# Shaping a minibinder for a Chitinophaga lipoprotein

The starting design is a helical minibinder of 63 residues, with no reliably predicted position on its target, a DUF5000 domain-containing lipoprotein from Chitinophaga. All structures and binding effects here are computed predictions, not experimental findings.

Target sequence: MFVRDQYGNYSDTLAGNWVPIYERRLDISKFREVILPGDVPFGWFVYPIPNLWNGTMWHSADKFDGMPMWFTFDMGVVAQLSRISMWQRPNEWLYMQNNVRKFEVWGMATTPPADGSWTGWEKLVEHTLVKPSGLPVGQLSQEDRDKGAEGEHMDVPVSMPKVRYIRIKILRTWTDGGYAANIQEMRFFGNDR

Starting design: MSEEQEILIEEIEEAMEIIKESKQALIDFYEKNGLEPDDEFFDVISKLESILNKLFQLKKALQ

Backbone model:
């Protein structure tokens, strides 16, 4: 259990004005895919939405009108999220092709509109991946490889509401303005008590 | 937009559709026959996706 202050700052010490915030990795056995009008479908049978939490890759279908694209799932519980983690397709694919470069995580606590509209959704985080080396797409330093293995870790502001349903909105890939996206894994941490 | 650009865009769109259909046919073959995707399957798919990405970007640049 990590110690996080009431403003979202992390510390491994108890010095200063800290208020501990409970968090755990949410139970993935409760996660279920949700398919709403306007969501991008998964690309084929081996890359479905559950792969985001089951340790393999999620890959969208081809969406030739381009970005943005989004999809939805149910965490199965209402939680106060504190952290979200995300990993790219690894190795030679880091920072290239269909790997996500910029995305948003949206949430809501109640059943989403059946028409797929954005009514009631709240943006929890927005994240742009930065290639540490700055090298052109297709070239990787050891620093890039180390960052790719570490993953992207995003704090969720403590002011955000409790949520149950998640929508991932993808704005850019490393092809920049591409037609498809992939994500190796995401993890969600928070208080579901 | 010139007539030459319109013809080029149409040719690019046709090429993209063929590649999309080839990608889907390979996927469907594996699924229908219960085959486990292997390194060769993923290599071919990745190459087809690279070509699609290039064609998509070229089409966008012409519009």
């Amino acid at each position: 259990m990590f110690v996080r202050d009431q403003y979202g700052n992390y510390s491994d010490t108890l010095a200063g004005n800290w208020v501990p915030i409970y968090e755990r990795r949410l139970d993935i056995s409760k996660f279920r895919e949700v398919i709403l009008p306007g969501d991008v479908p998964f690309g084929w049978f081996v890359y479905p939405i559950p792969n985001l939490w089951n340790g393999t890759m999620w890959h969208s279908a081809d969406k030739f009108d381009g970005m943005p694209m989004w999809f939805t799932f149910d965490m199965g519980v209402v939680a106060q999220l504190s952290r979200i983690s995300m990993w790219q397709r690894p190795n030679e694919w880091l920072y290239m092709q269909n790997n996500v470069r910029k995305f948003e995580v949206w949430g809501m606590a109640t059943t989403p509109p059946a028409d797929g509209s954005w009514t009631g959704w709240e943006k929890l985080v927005e994240h742009t991946l930065v290639k540490p080396s700055g090298l052109p797409v297709g070239q990787l330093s050891q620093e890039d490889r180390d960052k790719g293995a570490e993953g992207e870790h995003m704090d969720v502001p403590v002011s955000m509401p409790k949520v149950r349903y998640i929508r991932i909105k993808i704005l850019r890939t490393w092809t920049d303005g591409g037609y498809a996206a992939n994500i190796q894994e995401m993890r969600f941490f928070g208080n579901d008590r | 937009m010139s007539e030459e650009q319109e013809i080029l865009i149409e040719e690019i769109e046709e090429a993209m559709e063929i590649i999309k259909e080839s990608k889907q046919a390979l996927i469907d073959f594996y699924e229908k026959n219960g085959l486990e995707p292997d390194d060769e399957f993923f290599d071919v798919i990745s190459k087809l996706e690279s070509i699609l990405n290039k064609l998509f970007q070229l089409k966008k640049a012409l519009q």

Each variant is made from, and compared with, the current lead, meaning the best design so far. Changes always refer to the binder.

## 1. I27Q

Binder Ile27, in helix 1, has no contacts that can be assigned. Does I27Q reduce how well the binder holds onto the target?

Result: No, the predicted hold becomes far firmer, and this variant takes the lead. Gln27 rests against target Trp44 and Phe45 and hydrogen-bonds to the backbone of Gly43 and Phe45. Its amide probably anchors the binder to this loop through bonds that an isoleucine side chain cannot make.

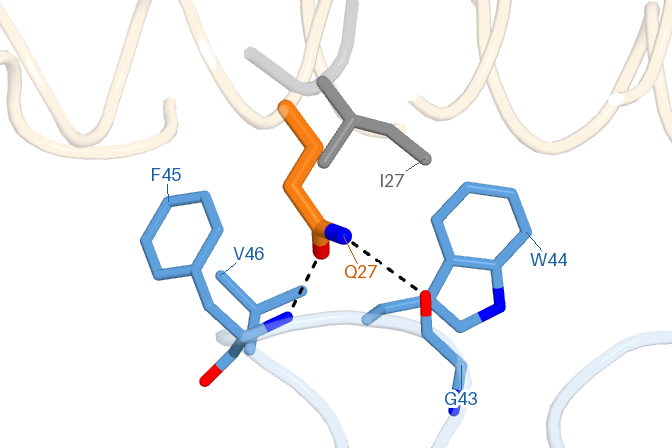
I27Q, with the old side chain in gray, the new one in orange, and target Gly43, Trp44, Phe45 and Val46 in blue. The close-ups each come from a single predicted structure, whose polar contacts are dashed; the text goes by what most predictions agree on, which may be fewer bonds.

## 2. F56Q

Binder Phe56, in helix 2, lies against target Thr175, Gly177, Gly178 and Tyr179. Does the F56Q variant bind more poorly than the current lead?

Result: Yes, predicted binding is far poorer, so Phe56 stays. The binder no longer has a dependable placement, suggesting that this patch needs nonpolar cover.

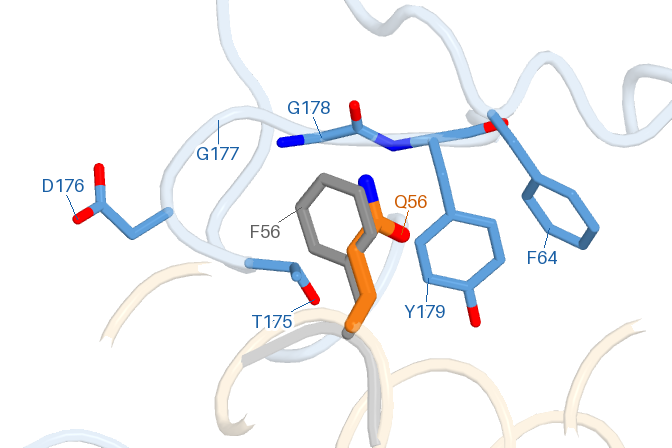
F56Q laid onto the earlier design's pose, with target Phe64 and Thr175 through Tyr179.

## 3. F56H

Does F56H, which puts a different ring against that same target loop, render the binder less effective?

Result: Yes, it is predicted to be far less effective, and the change is dropped. Again no clear binding position emerges. Histidine is more polar than phenylalanine, and a ring alone is apparently not enough.

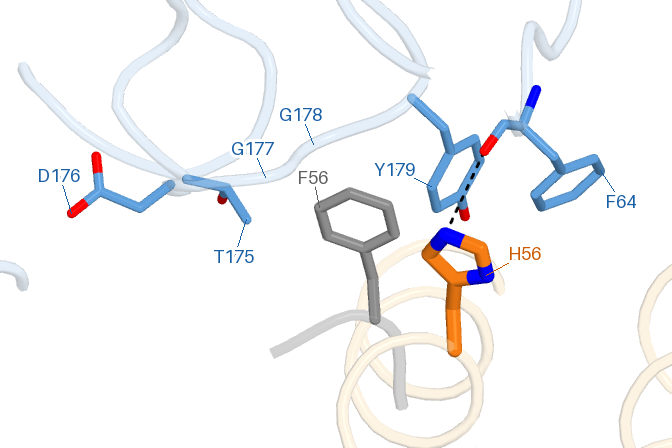
F56H beside target Phe64 and Thr175 through Tyr179.

## 4. K23H

Binder Lys23, in helix 1, leans on target Trp44 and forms a salt bridge with Asp62. What is the binding outcome of K23H?

Result: Greatly impaired binding is predicted, so Lys23 stays. The variant's placement becomes uncertain. Shorter and mostly uncharged, histidine probably cannot replace lysine's combination of reach and positive charge.

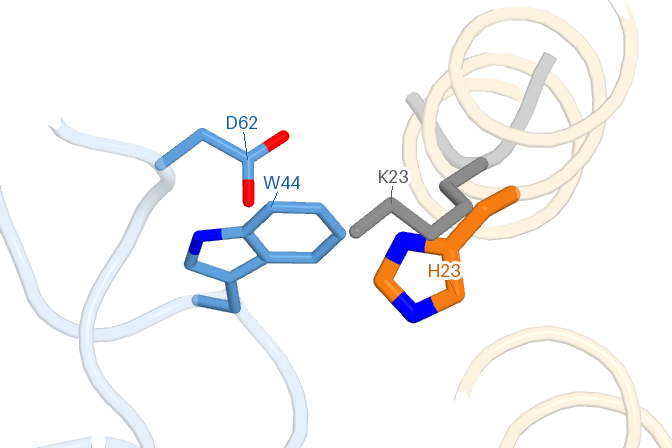
K23H with target Trp44 and Asp62.

## 5. Q5R

Binder Gln5, in helix 1, makes no lasting contact with the target. Does Q5R loosen the binder's hold?

Result: No, the modelled hold is about the same, and the lead stands. Arg5 also lacks a steady partner, which likely explains the indifference.

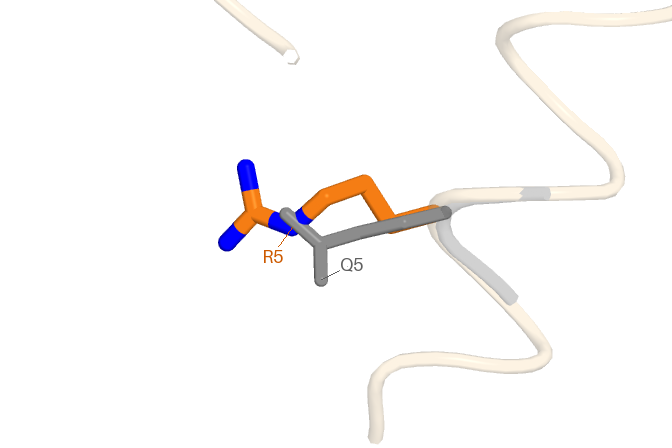
Q5R, with no target residue near enough to draw.

## 6. S46D

Binder Ser46, in helix 2, only grazes target Arg89 and Trp93. Is the S46D variant a poorer binder than the current lead?

Result: No, it is predicted to bind more strongly, and S46D is carried forward. Asp46 forms a salt bridge with target Arg89, so the gain plausibly comes from turning a marginal contact into a charge pair.

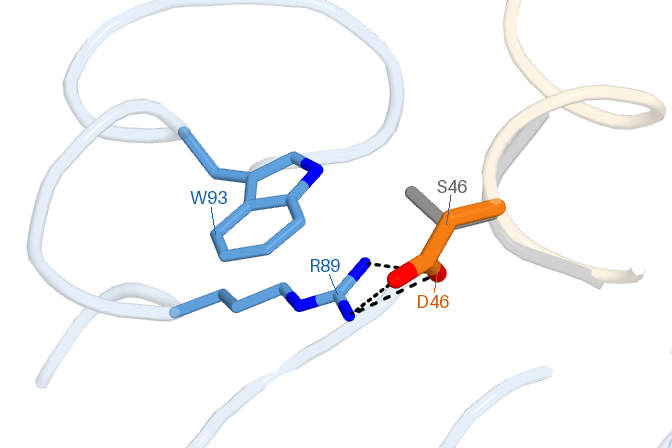
S46D with target Arg89 and Trp93.

## 7. L52S

Binder Leu52, in helix 2, touches target Phe64 and Tyr179. Does L52S make the binder less effective?

Result: No, it is computed to be about equally effective, and the lead keeps Leu52. Ser52 retains only the Tyr179 contact, while binder Met16 now also meets that tyrosine, perhaps offsetting the lost packing.

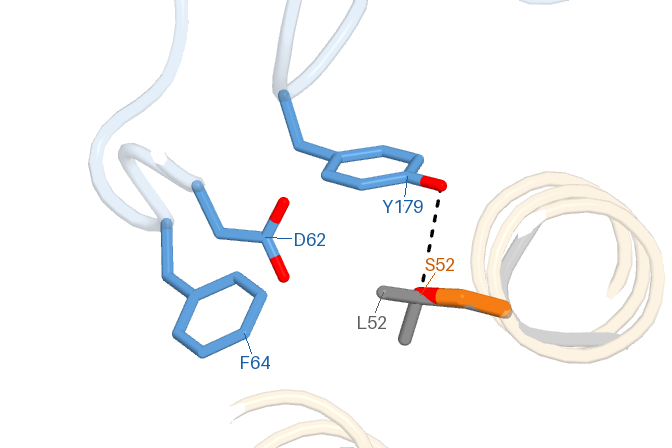
L52S near target Asp62, Phe64 and Tyr179.

## 8. I45F

Binder Ile45, in helix 2, sits against target Trp44. How does binding respond to I45F?

Result: Predicted binding improves, and this variant becomes the current lead. Binder Phe45 touches both Trp44 and Tyr47 of the target. That longer reach seems to outweigh losses elsewhere: binder Asn53 gives up hydrogen bonds to target Asn98 and Tyr179, and binder Gln57 leaves target Thr175.

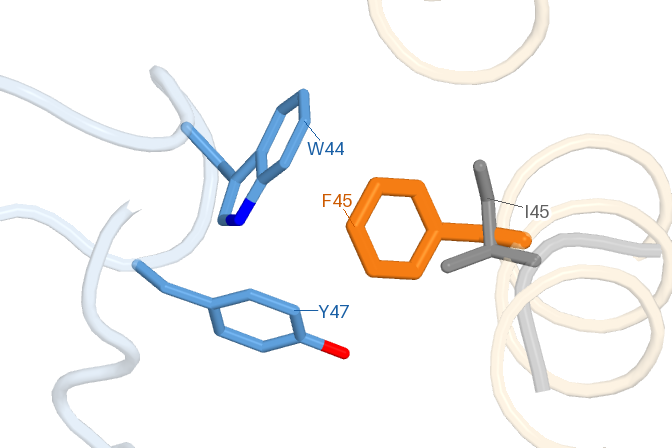
I45F with target Trp44 and Tyr47.

## 9. F56V

Binder Phe56 still covers target Thr175, Gly177, Gly178 and Tyr179. Does F56V weaken the hold?

Result: No, the predicted hold is essentially unaffected, and the lead stays as it is. Val56 keeps all those contacts except Gly178. Binder Asn53 regains hydrogen bonds to target Asn98 and Tyr179, and a backbone hydrogen bond to Tyr179 passes from binder Asn53 to Glu49. Given the glutamine and histidine results, nonpolar character appears to matter more here than size.

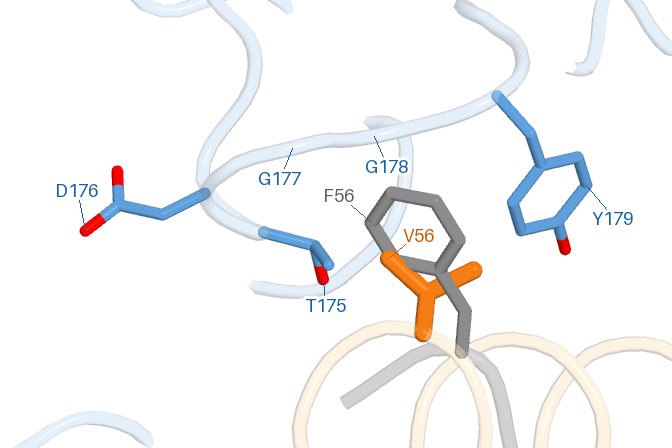
F56V beside target Thr175 through Tyr179.

## 10. F45K

Binder Phe45 spans target Trp44 and Tyr47. Does the F45K variant bind more poorly than the current lead?

Result: No, modelled binding is comparable, and the lead keeps phenylalanine. Lys45 reaches both rings, though it comes near the like-charged target Arg89, suggesting that reach matters more than aromaticity. Other contacts shift too, with gains at target Gly43 and Trp44 and losses at Tyr47, Thr175 and Tyr179.

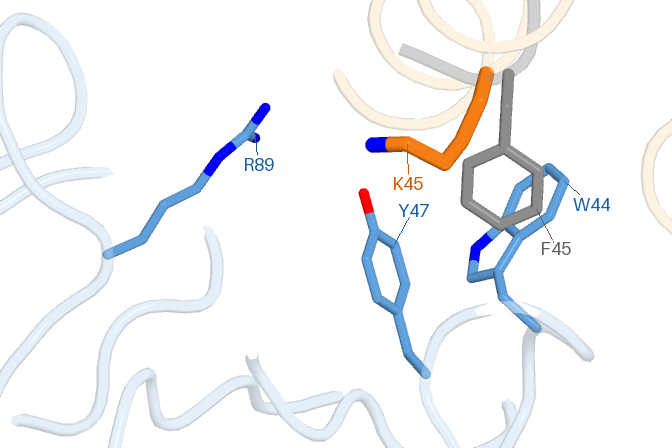
F45K with target Trp44, Tyr47 and Arg89.

## 11. N53L

Binder Asn53, in helix 2, touches target Gln97 and Tyr179, with a hydrogen bond to Thr175 and a backbone one to Tyr179. Does N53L render the binder less effective?

Result: Yes, far less effective in the prediction, so Asn53 stays. Leu53 fits against target Gln97, Asn98 and Tyr179 but makes no hydrogen bonds, the likely cause of the decline. Binder helix 1 also loses contacts with target Asp62 and Phe64, although binder Gln57 regains target Thr175.

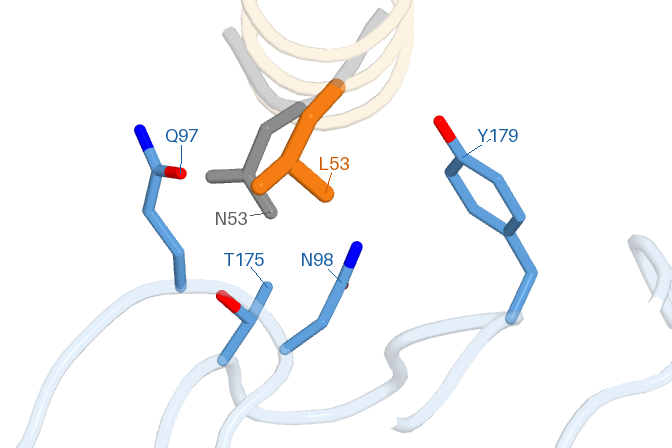
N53L among target Gln97, Asn98, Thr175 and Tyr179.

## 12. E31L+D46L

Binder Glu31, in helix 1, rests on target Phe45, while binder Asp46 pairs with target Arg89. What is the binding outcome of E31L+D46L?

Result: Impaired binding is predicted, and neither change is kept. Leu31 still meets target Phe45, but Leu46 only brushes target Tyr47 and Arg89. Binder Glu49 and Ser50 lose hydrogen bonds, while Lys20 gains one. The missing salt bridge is a plausible cause, though neither change is tested alone.

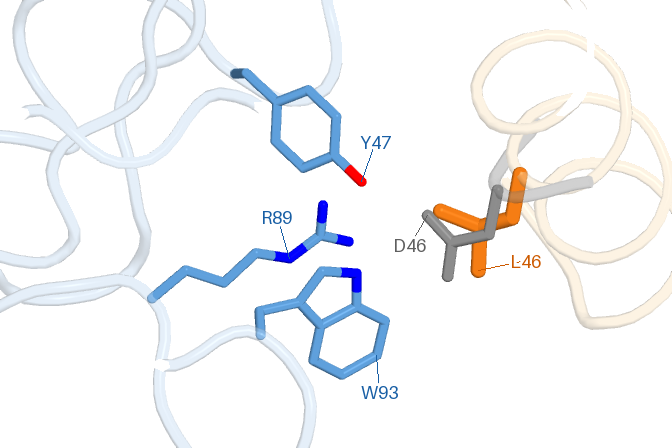
D46L with target Tyr47, Arg89 and Trp93.

## 13. Q27R

Binder Gln27 lies on target Trp44 and Phe45, hydrogen-bonding to the latter's backbone. Does Q27R reduce the hold?

Result: Yes, the predicted hold is greatly reduced, so Gln27 stays. Arg27 touches both rings but bonds to the backbone of target Gly43 instead. Binder Glu17 leaves target Phe64, and binder Asn53 gains a bond to target Tyr179. Glutamine's shorter, neutral side chain may fit the loop better, though these contacts hardly explain so large a drop.

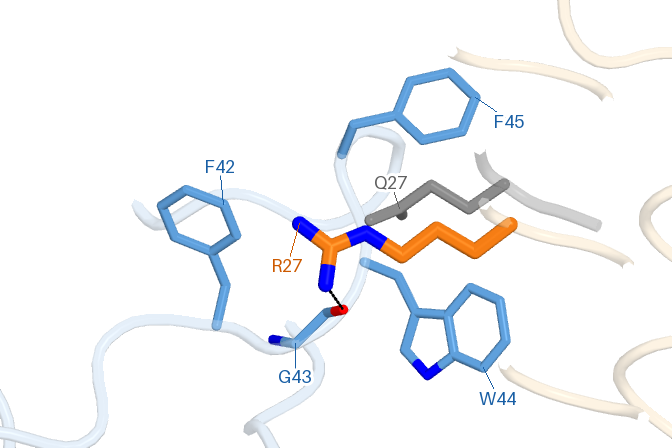
Q27R beside target Phe42, Gly43, Trp44 and Phe45.

## 14. K20H+F56V

Binder Lys20, in helix 1, touches target Asp62 and Phe64, and binder Phe56 covers target Thr175, Gly177, Gly178 and Tyr179. Does K20H+F56V bind more poorly than the current lead?

Result: No, it is predicted to bind more strongly, and both changes are carried forward. His20 keeps both contacts and adds a hydrogen bond to target Asp62. Val56 loses target Gly178, and nearby hydrogen bonds rearrange as in variant 9. Since F56V alone makes little difference, the gain probably comes from His20, by itself or together with Val56.

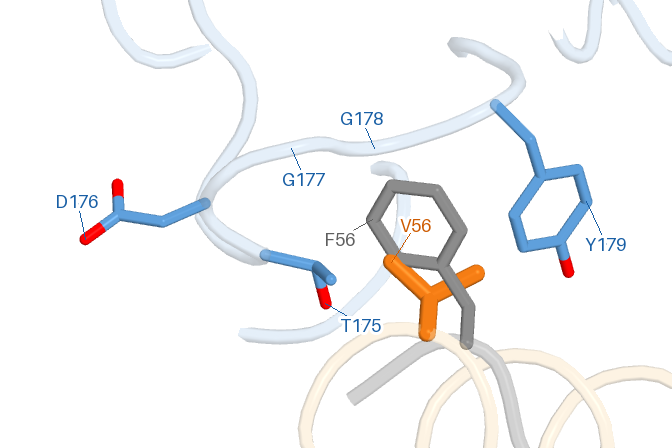
The F56V change with target Thr175 through Tyr179.

## 15. K23Y

Binder Lys23 still links target Trp44 and Asp62. Does K23Y make the binder less effective?

Result: Yes, it is computed to be less effective, and Lys23 remains. Tyr23 keeps the Trp44 contact but replaces the Asp62 salt bridge with a hydrogen bond, amid mixed gains and losses elsewhere. As with histidine, losing the positive charge seems costly.

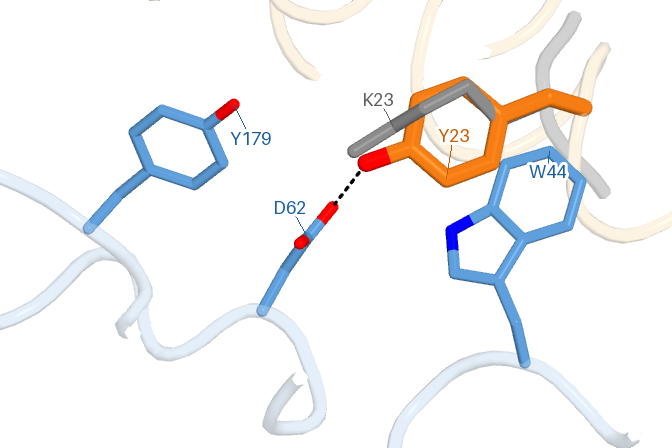
K23Y with target Trp44, Asp62 and Tyr179.

## What does this target want from a binder?

The best design carries K20H+Q27 in place of isoleucine, along with I45F+S46D+F56V. It has a confidently modelled interface and is predicted to bind far better than the start.

Final design: MSEEQEILIEEIEEAMEIIHESKQALQDFYEKNGLEPDDEFFDVFDKLESILNKLVQLKKALQ

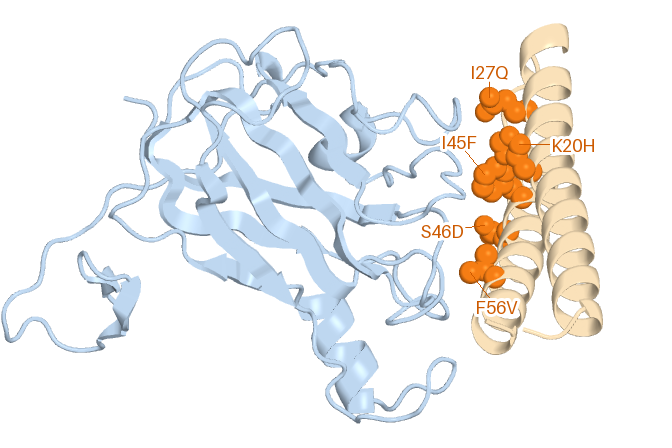
The final complex, with the target in pale blue, the binder in pale orange and the side chains that differ from the start as orange spheres.

The site is made of target loops that mix aromatic rings, charges and accessible backbone. On binder helix 1, the predictions favor glutamine at 27 to bond with the backbone of target Phe45, and lysine at 23 to join target Trp44 and Asp62. Histidine at 20, tested only alongside Val56, adds a bond to that aspartate.

On binder helix 2, they favor a side chain at 45 long enough to reach target Trp44 and Tyr47, and aspartate at 46 facing target Arg89. Asparagine at 53 supplies hydrogen bonds around target Tyr179, and a nonpolar residue at 56 covers the adjoining loop.

The predictions argue against polar residues at 56, leucine at 53, isoleucine or arginine at 27, and losing the charge at 23 or, less certainly, at 46. Binder positions 5 and 52 tolerate the changes tried.